Scientist: A helical leucine, touched by all three binder CDRs, marks this site on a bacterial polymerase nucleotidyl transferase domain-containing protein.

The target is: MTATLQSVTDKVLPVLKEAGVTKSSLFGSYVRGDYRKDSDVDILVELPKGNSLLDLVRLEKKLEKALGKRVDLLTYNSVHPLLKDYISKDQLQIL

The starting nanobody is: QVQLQESGGGLVQAGGSLRLSCAASGRPISDYDMGWFRKAPGKEREFVAAISRSGDDTYYADSVKGRFAFSRDNAKNTVYLQMNSLKPEDTAVYYCVAAQPAGRDSPGPGLTMYWGQGTQVTVSS

Predicted complex (target, then binder):
Amino acid sequence: MTATLQSVTDKVLPVLKEAGVTKSSLFGSYVRGDYRKDSDVDILVELPKGNSLLDLVRLEKKLEKALGKRVDLLTYNSVHPLLKDYISKDQLQIL
Amino acid sequence: QVQLQESGGGLVQAGGSLRLSCAASGRPISDYDMGWFRKAPGKEREFVAAISRSGDDTYYADSVKGRFAFSRDNAKNTVYLQMNSLKPEDTAVYYCVAAQPAGRDSPGPGLTMYWGQGTQVTVSS
Repeated sequence: MTATLQSVTDKVLPVLKEAGVTKSSLFGSYVRGDYRKDSDVDILVELPKGNSLLDLVRLEKKLEKALGKRVDLLTYNSVHPLLKDYISKDQLQIL
Repeated sequence: QVQLQESGGGLVQAGGSLRLSCAASGRPISDYDMGWFRKAPGKEREFVAAISRSGDDTYYADSVKGRFAFSRDNAKNTVYLQMNSLKPEDTAVYYCVAAQPAGRDSPGPGLTMYWGQGTQVTVSS
């Protein structure tokens, strides 16, 4: 894990644990190493049972505050066809 | 399984307005939180707005708050995004989302998200 990925992970994990998340991955440009300074941090989570879309977007905001960067937060159960293959190739599980 | 079809996109001048619609079929939208996300070329997808399945709780991205209004009409099985004071930065494909917490109709743990095919919004200066 690169120093940049370790720094992101160290900031993200406490927020995820407080939210009750037990499985999470990074994906996208930070995992590939082709991120820019203004790139979003792409995160997958498995939310606890009963969590809503509003819980997801509120968690996204908390992660943005912790990282000082924009976050794109998705669930593993997303059925968006444009993202499934891309995500599965370039994941790094962090939780 | 719910299916979503967005409509109402198009070309509009900066400062103009559009109303996006997202018609659902297969399942009633009263079972879902609903949301809008957008993807611009060369940019990553971003959250726009969410509304709870009860309609009591609505949340907007800071970039659109005060300009966009999200509403649901359960009787028509449709949600709407009223977009006012449009800026070139709002240019994107807008995707409707239906989200269901894990439970009877959702396999596996966590939140299941169903996406529409998207509708293009282009704001010219």

Colleague: That leucine is L53, numbering each chain sequentially rather than by an antibody scheme. Every structure and binding effect here is a prediction, not an experimental finding. Each step is compared with the template, the best design so far.

Scientist: Relative to the starting template, is the A99R, P101D variant a tighter or a looser binder?

Colleague: Far looser, by prediction. In CDR3, A99 rests against target L53, and P101 against target G50 and N51. The variant has no reliable pose. Charge beside a leucine may be costly, but either replacement could be responsible.

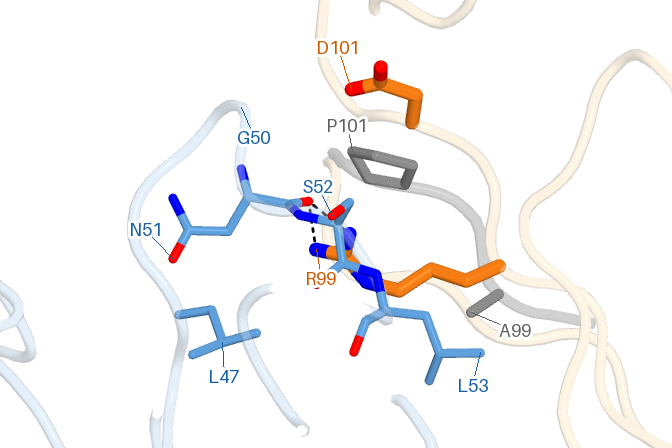
A99R and P101D near target G50, N51 and L53, with old side chains gray, new ones orange and target residues blue. Here and below, any dashes link polar atoms that lie close in one sampled model; the discussion ignores those that don't recur across predictions.

Scientist: Should Y59A with R104P be considered a downgrade?

Colleague: No, a predicted upgrade, and the new template. CDR2's Y59 lies against target V57, which alanine only grazes, and binder D57 loses its packing with target L54. CDR3 position 104 has no lasting contact either way, so the contacts don't explain the gain.

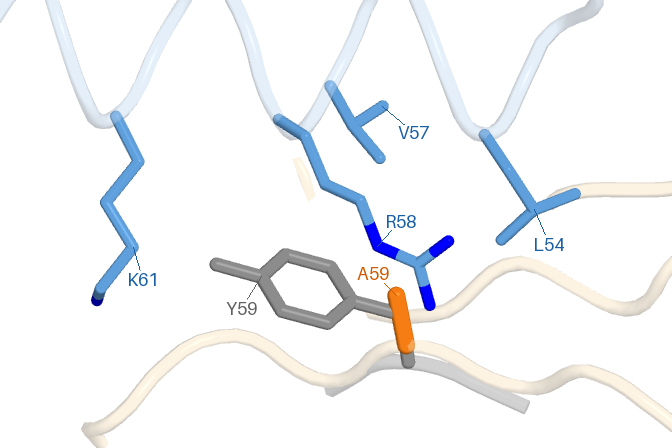
Y59A beside target L54, V57 and R58.

Scientist: Does D33Y with I51M strengthen, weaken or preserve binding?

Colleague: Weakens it greatly, by this estimate. CDR1's D33 hydrogen-bonds to the backbone of target L53, while CDR2's I51 skims target L54. No dependable pose emerges, perhaps because tyrosine cannot fit where the short aspartate does.

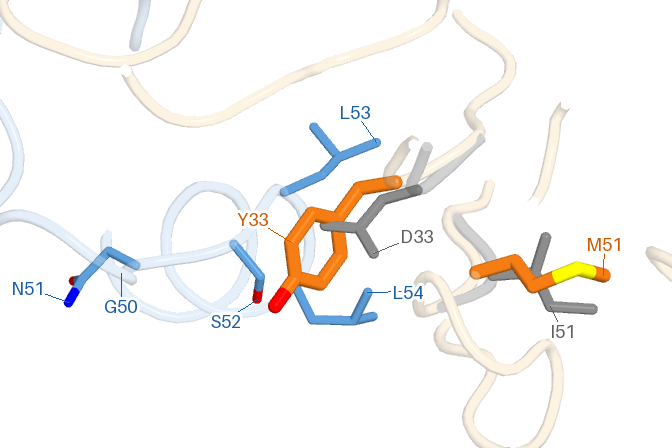
D33Y and I51M laid onto the earlier pose, near target L53 and L54.

Scientist: Does D33K with G108I bind better or worse?

Colleague: Much worse; predicted binding drops, and the pose is uncertain. CDR3's G108 has no stable contact to lose. Lysine's side chain cannot accept a backbone hydrogen bond as D33 can, which may matter.

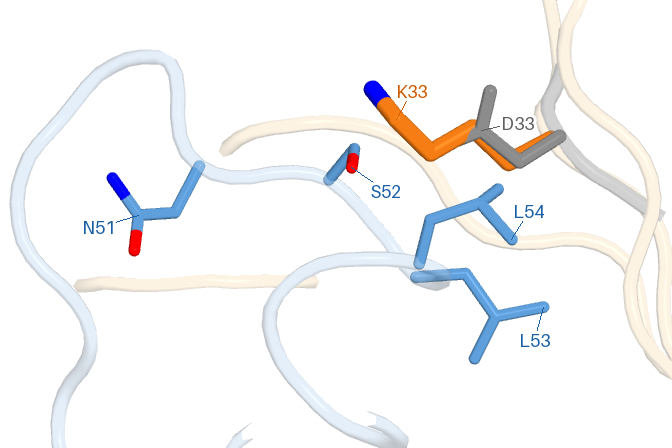
D33K laid onto the earlier pose, near target S52 and L53.

Scientist: Could binder replacements S52W and G108S give a tighter hold?

Colleague: No, a far looser one is expected. The CDR2 tryptophan turns a glancing touch on target L54 into packing, and S108 brushes target K49. However, binder D57 and D62 lose their salt bridges to target R58 and K61, suggesting that added bulk shifts the binder.

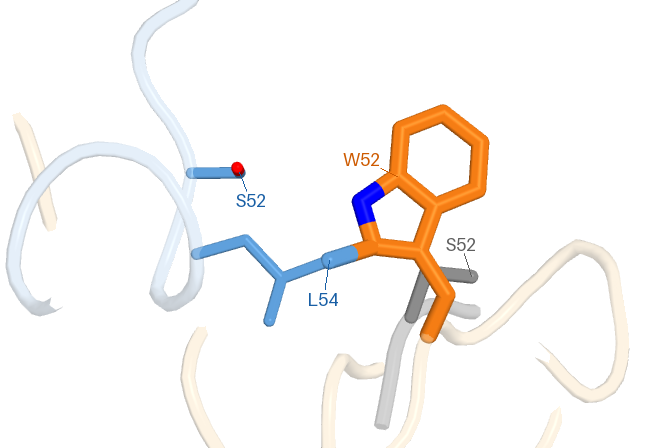
Binder S52W beside target S52 and L54.

Scientist: How does A50P with M113Y fare?

Colleague: Far worse, as modelled. The CDR2 proline adds target V57 to alanine's L53 and L54 contacts. In CDR3, tyrosine packs against target L56, T75 and S78, but position 113's backbone bond to target V79 disappears, as does binder D62's salt bridge. Those polar losses may outweigh the packing.

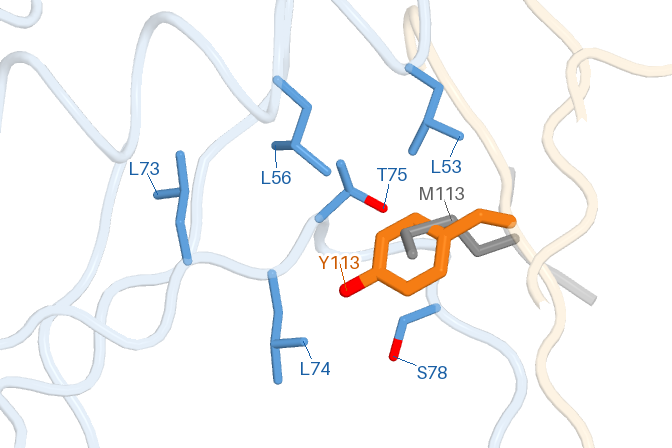
M113Y among target L56, T75 and S78.

Scientist: Is the T58D, P101F variant tighter or looser?

Colleague: Tighter, by prediction, so both replacements join the template. CDR2 position 58 keeps its backbone bond to target R58. Where proline meets only target G50, phenylalanine covers the loop from P48 to N51, and binder T112 gains target N77. That broader coverage plausibly helps.

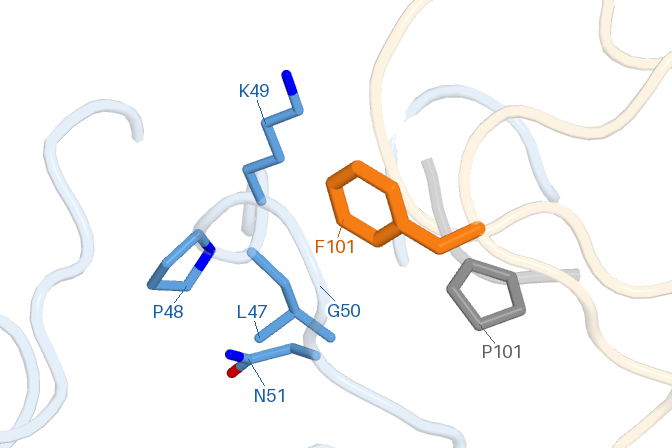
P101F along target P48, K49, G50 and N51.

Scientist: Is A99V with G110A a downgrade?

Colleague: Yes, a large predicted downgrade. Valine retains target L53, while CDR3 position 110 goes from grazing target N77 to leaning on K49. Binder F101 loses target P48 and K49, so CDR3 may be rearranging unfavorably despite new backbone bonds.

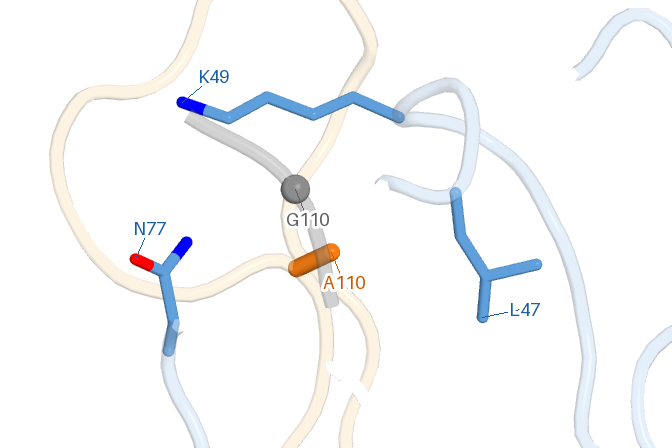
G110A near target K49 and N77.

Scientist: What is your estimate for D33E with G108L?

Colleague: Binding weakens, by this estimate. Glutamate keeps the bond to target L53 and adds target S52. Position 108 trades a faint touch on target N77 for one on K49, and binder T112 loses N77. The contacts offer no clear cause.

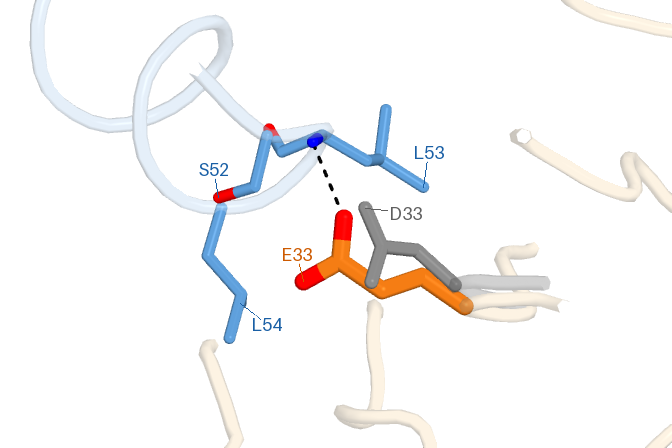
D33E beside target S52 and L53.

Scientist: Suppose I order A59E with A99V. Better or worse?

Colleague: Worse; computed binding drops. Unlike alanine, E59 forms salt bridges with target R58 and K61, and V99 still meets target L53. Yet binder F101 again loses target P48 and K49, and P109 loses its bond to target N77. Both steps with valine disturb CDR3, which hints at its involvement.

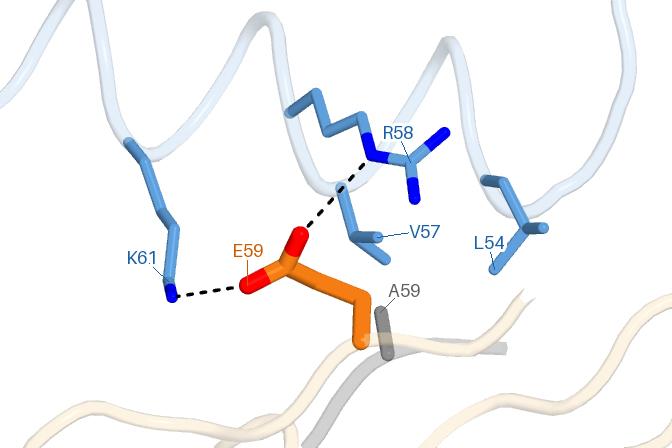
A59E near target V57, R58 and K61.

Scientist: Could G35Y with F101W tighten the hold?

Colleague: No, the predicted hold is much looser. CDR1's G35 sits just within reach of target L53, and F101 already spans the target's P48 to N51 loop. The variant has no trustworthy pose, possibly because the larger rings crowd the interface.

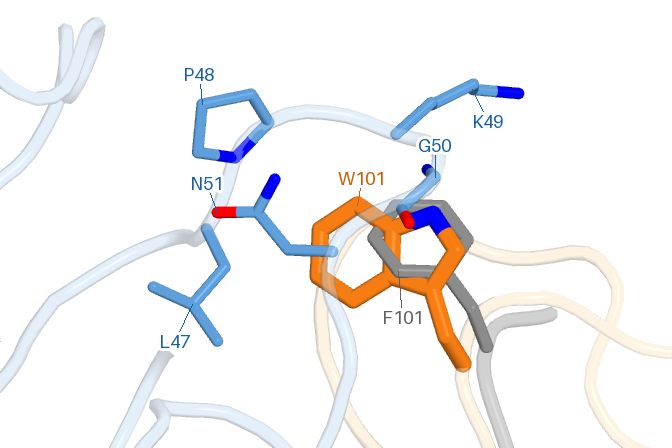
F101W by target P48, K49, G50 and N51.

Scientist: How does D33E with F101T compare with the template?

Colleague: It fares worse in the prediction. E33 keeps the bond to target L53. Threonine bonds to target N51's backbone but gives up P48 and K49. Binder L111, T112 and M113 each lose a contact too, suggesting a less settled CDR3.

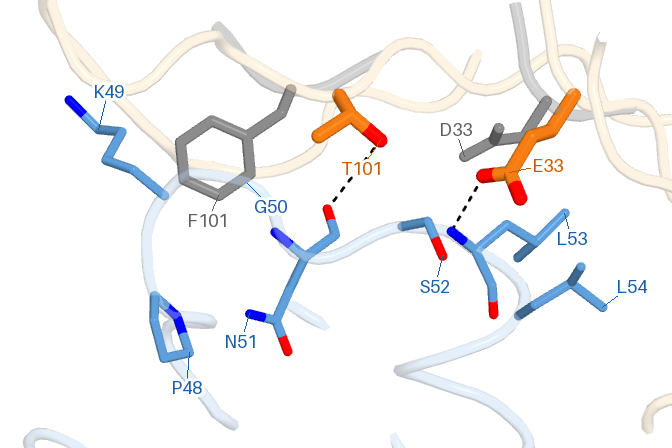
F101T and D33E near target G50, N51 and L53.

Scientist: Is P109K with M113G tighter or looser?

Colleague: Looser, as computed. CDR3 position 109 keeps its backbone bond to target N77. Methionine lies against target L56 and S78, whereas glycine only skims N77 and S78, so lost hydrophobic packing is a likely contributor.

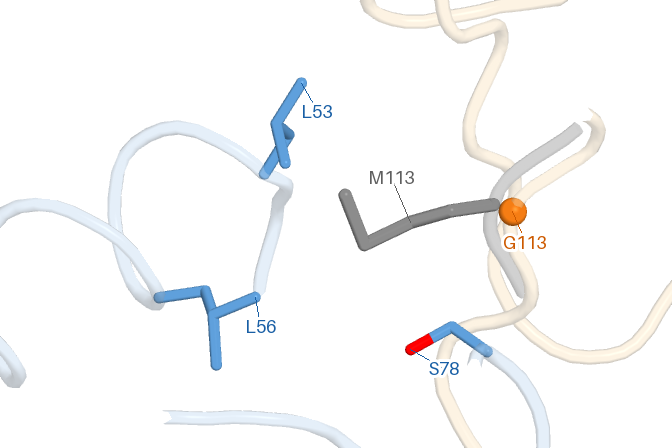
M113G near target L56 and S78.

Scientist: Would A99Y with L111W count as a downgrade?

Colleague: No, essentially a lateral move in predicted binding, so the template stays. Tyrosine keeps target L53 and adds target S52 and T75. In CDR3, tryptophan bonds to the backbones of target L47 and P48, but surrenders leucine's S52 and L56 packing and T75 bond. Gains and losses may cancel.

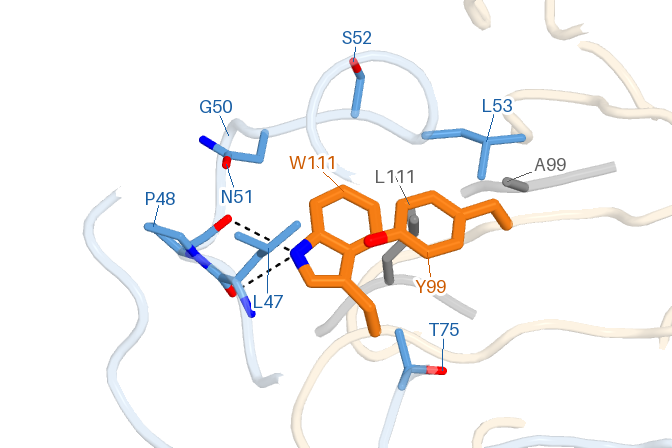
L111W and A99Y among target L47, P48, L53 and T75.

Scientist: Does I51G with D57W strengthen, weaken or preserve binding?

Colleague: Weakens it, by this estimate. Glycine loses a faint touch on target L54. The CDR2 tryptophan keeps L54 packing but cannot replace aspartate's salt bridge to target R58. Binder D58's backbone bond and D62's salt bridge also go, probably adding to the cost.

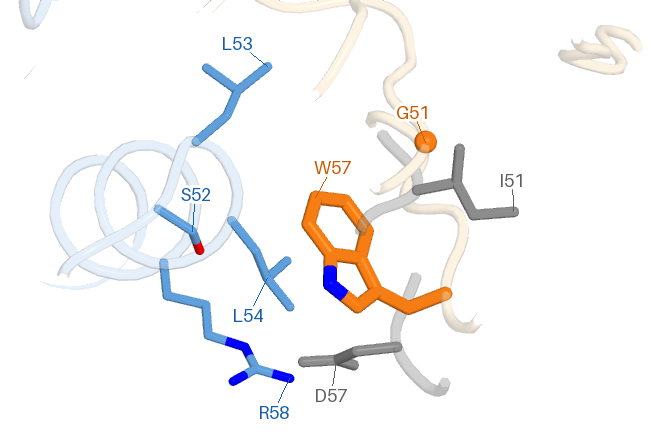
D57W and I51G near target L54 and R58.

Scientist: Does F101S with D105G bind better or worse?

Colleague: Better; predicted binding improves, and this becomes the template. Serine exchanges the ring's broad packing for a hydrogen bond to target G50's backbone. Binder A102 also bonds to G50, and P104 settles against target K49 and G50. Position 105 has no persistent contact before or after, though glycine might help CDR3 bend.

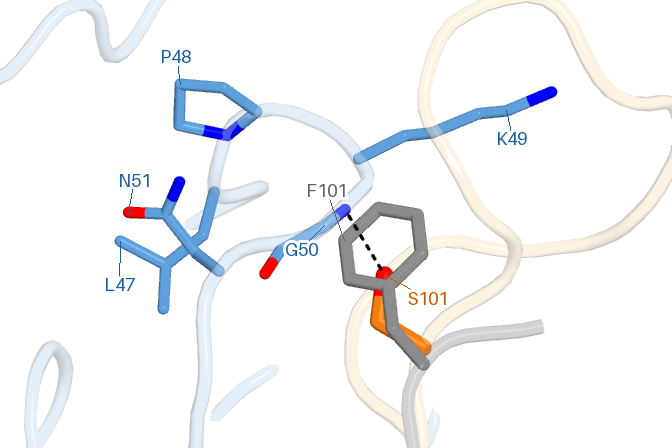
F101S beside target K49, G50 and N51.

Scientist: Could I51G with L111F give a tighter hold?

Colleague: No, a looser hold is predicted. Position 51 still grazes target L54. Phenylalanine adds target N51 and L53 but loses the backbone bond to T75, while binder P104 leaves target K49 and G50. The ring may be displacing CDR3.

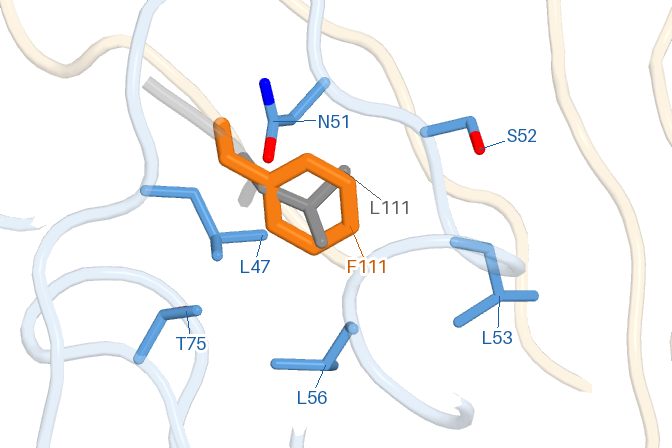
L111F among target L47, L53, L56 and T75.

Scientist: How does D58R with S101T fare?

Colleague: Worse, as modelled. Binder position 58 keeps its backbone bond to target R58, though both are now positive. Threonine bonds to target N51 instead of G50, and binder P104 loses its packing. Either the charge or the shifted loop could contribute.

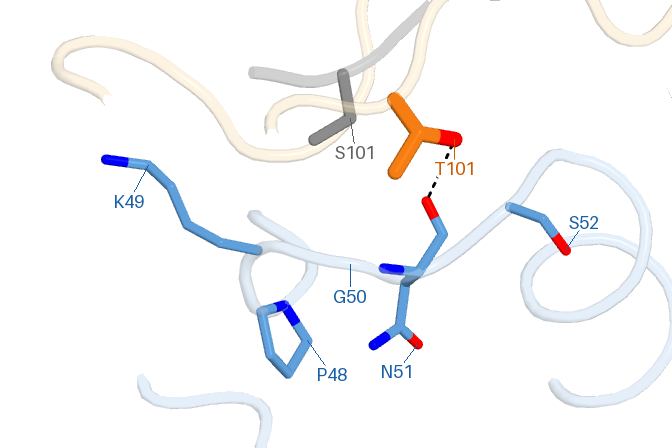
S101T beside target G50 and N51.

Scientist: Which design comes out best?

Colleague: The one carrying T58D, Y59A, P101S, R104P and D105G. It is predicted to bind far better than the start, with moderate confidence in its interface.

Its sequence is: QVQLQESGGGLVQAGGSLRLSCAASGRPISDYDMGWFRKAPGKEREFVAAISRSGDDDAYADSVKGRFAFSRDNAKNTVYLQMNSLKPEDTAVYYCVAAQSAGPGSPGPGLTMYWGQGTQVTVSS

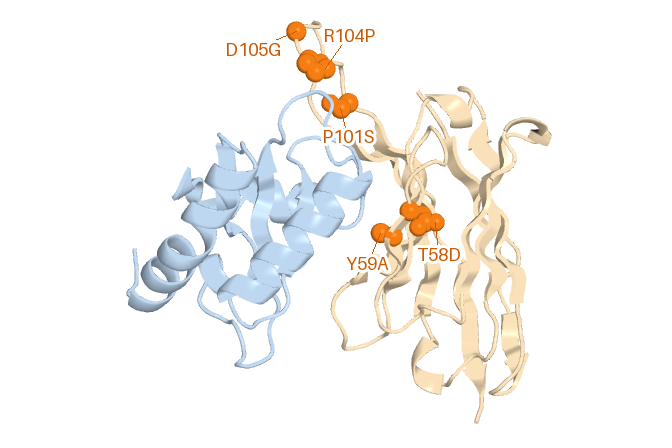
The whole final complex, with the target pale blue, the binder pale orange and side chains that differ from the start as orange spheres.

Scientist: What does this target want from a binder?

Colleague: Replacements come in pairs, so individual preferences are inferences. Around the target's L53 helix, the predictions favor a short hydrogen-bond acceptor at binder D33 and hydrophobic packing from F47, A50, A99, L111 and M113. They also favor keeping complementary charges: binder D57, D62 and R45 opposite target R58, K61 and D72.

Along the target's K49 and G50 loop, the preferred arrangement is serine at binder 101 with P104 and G105, combining backbone hydrogen bonds with close packing, although phenylalanine at 101 also features in a gain.

The predictions disfavor variants that replace D33, remove D57's charge, strip M113's side chain, or put large rings at binder 35 or 52. Extra contacts alone are a poor guide, because they often come with losses elsewhere.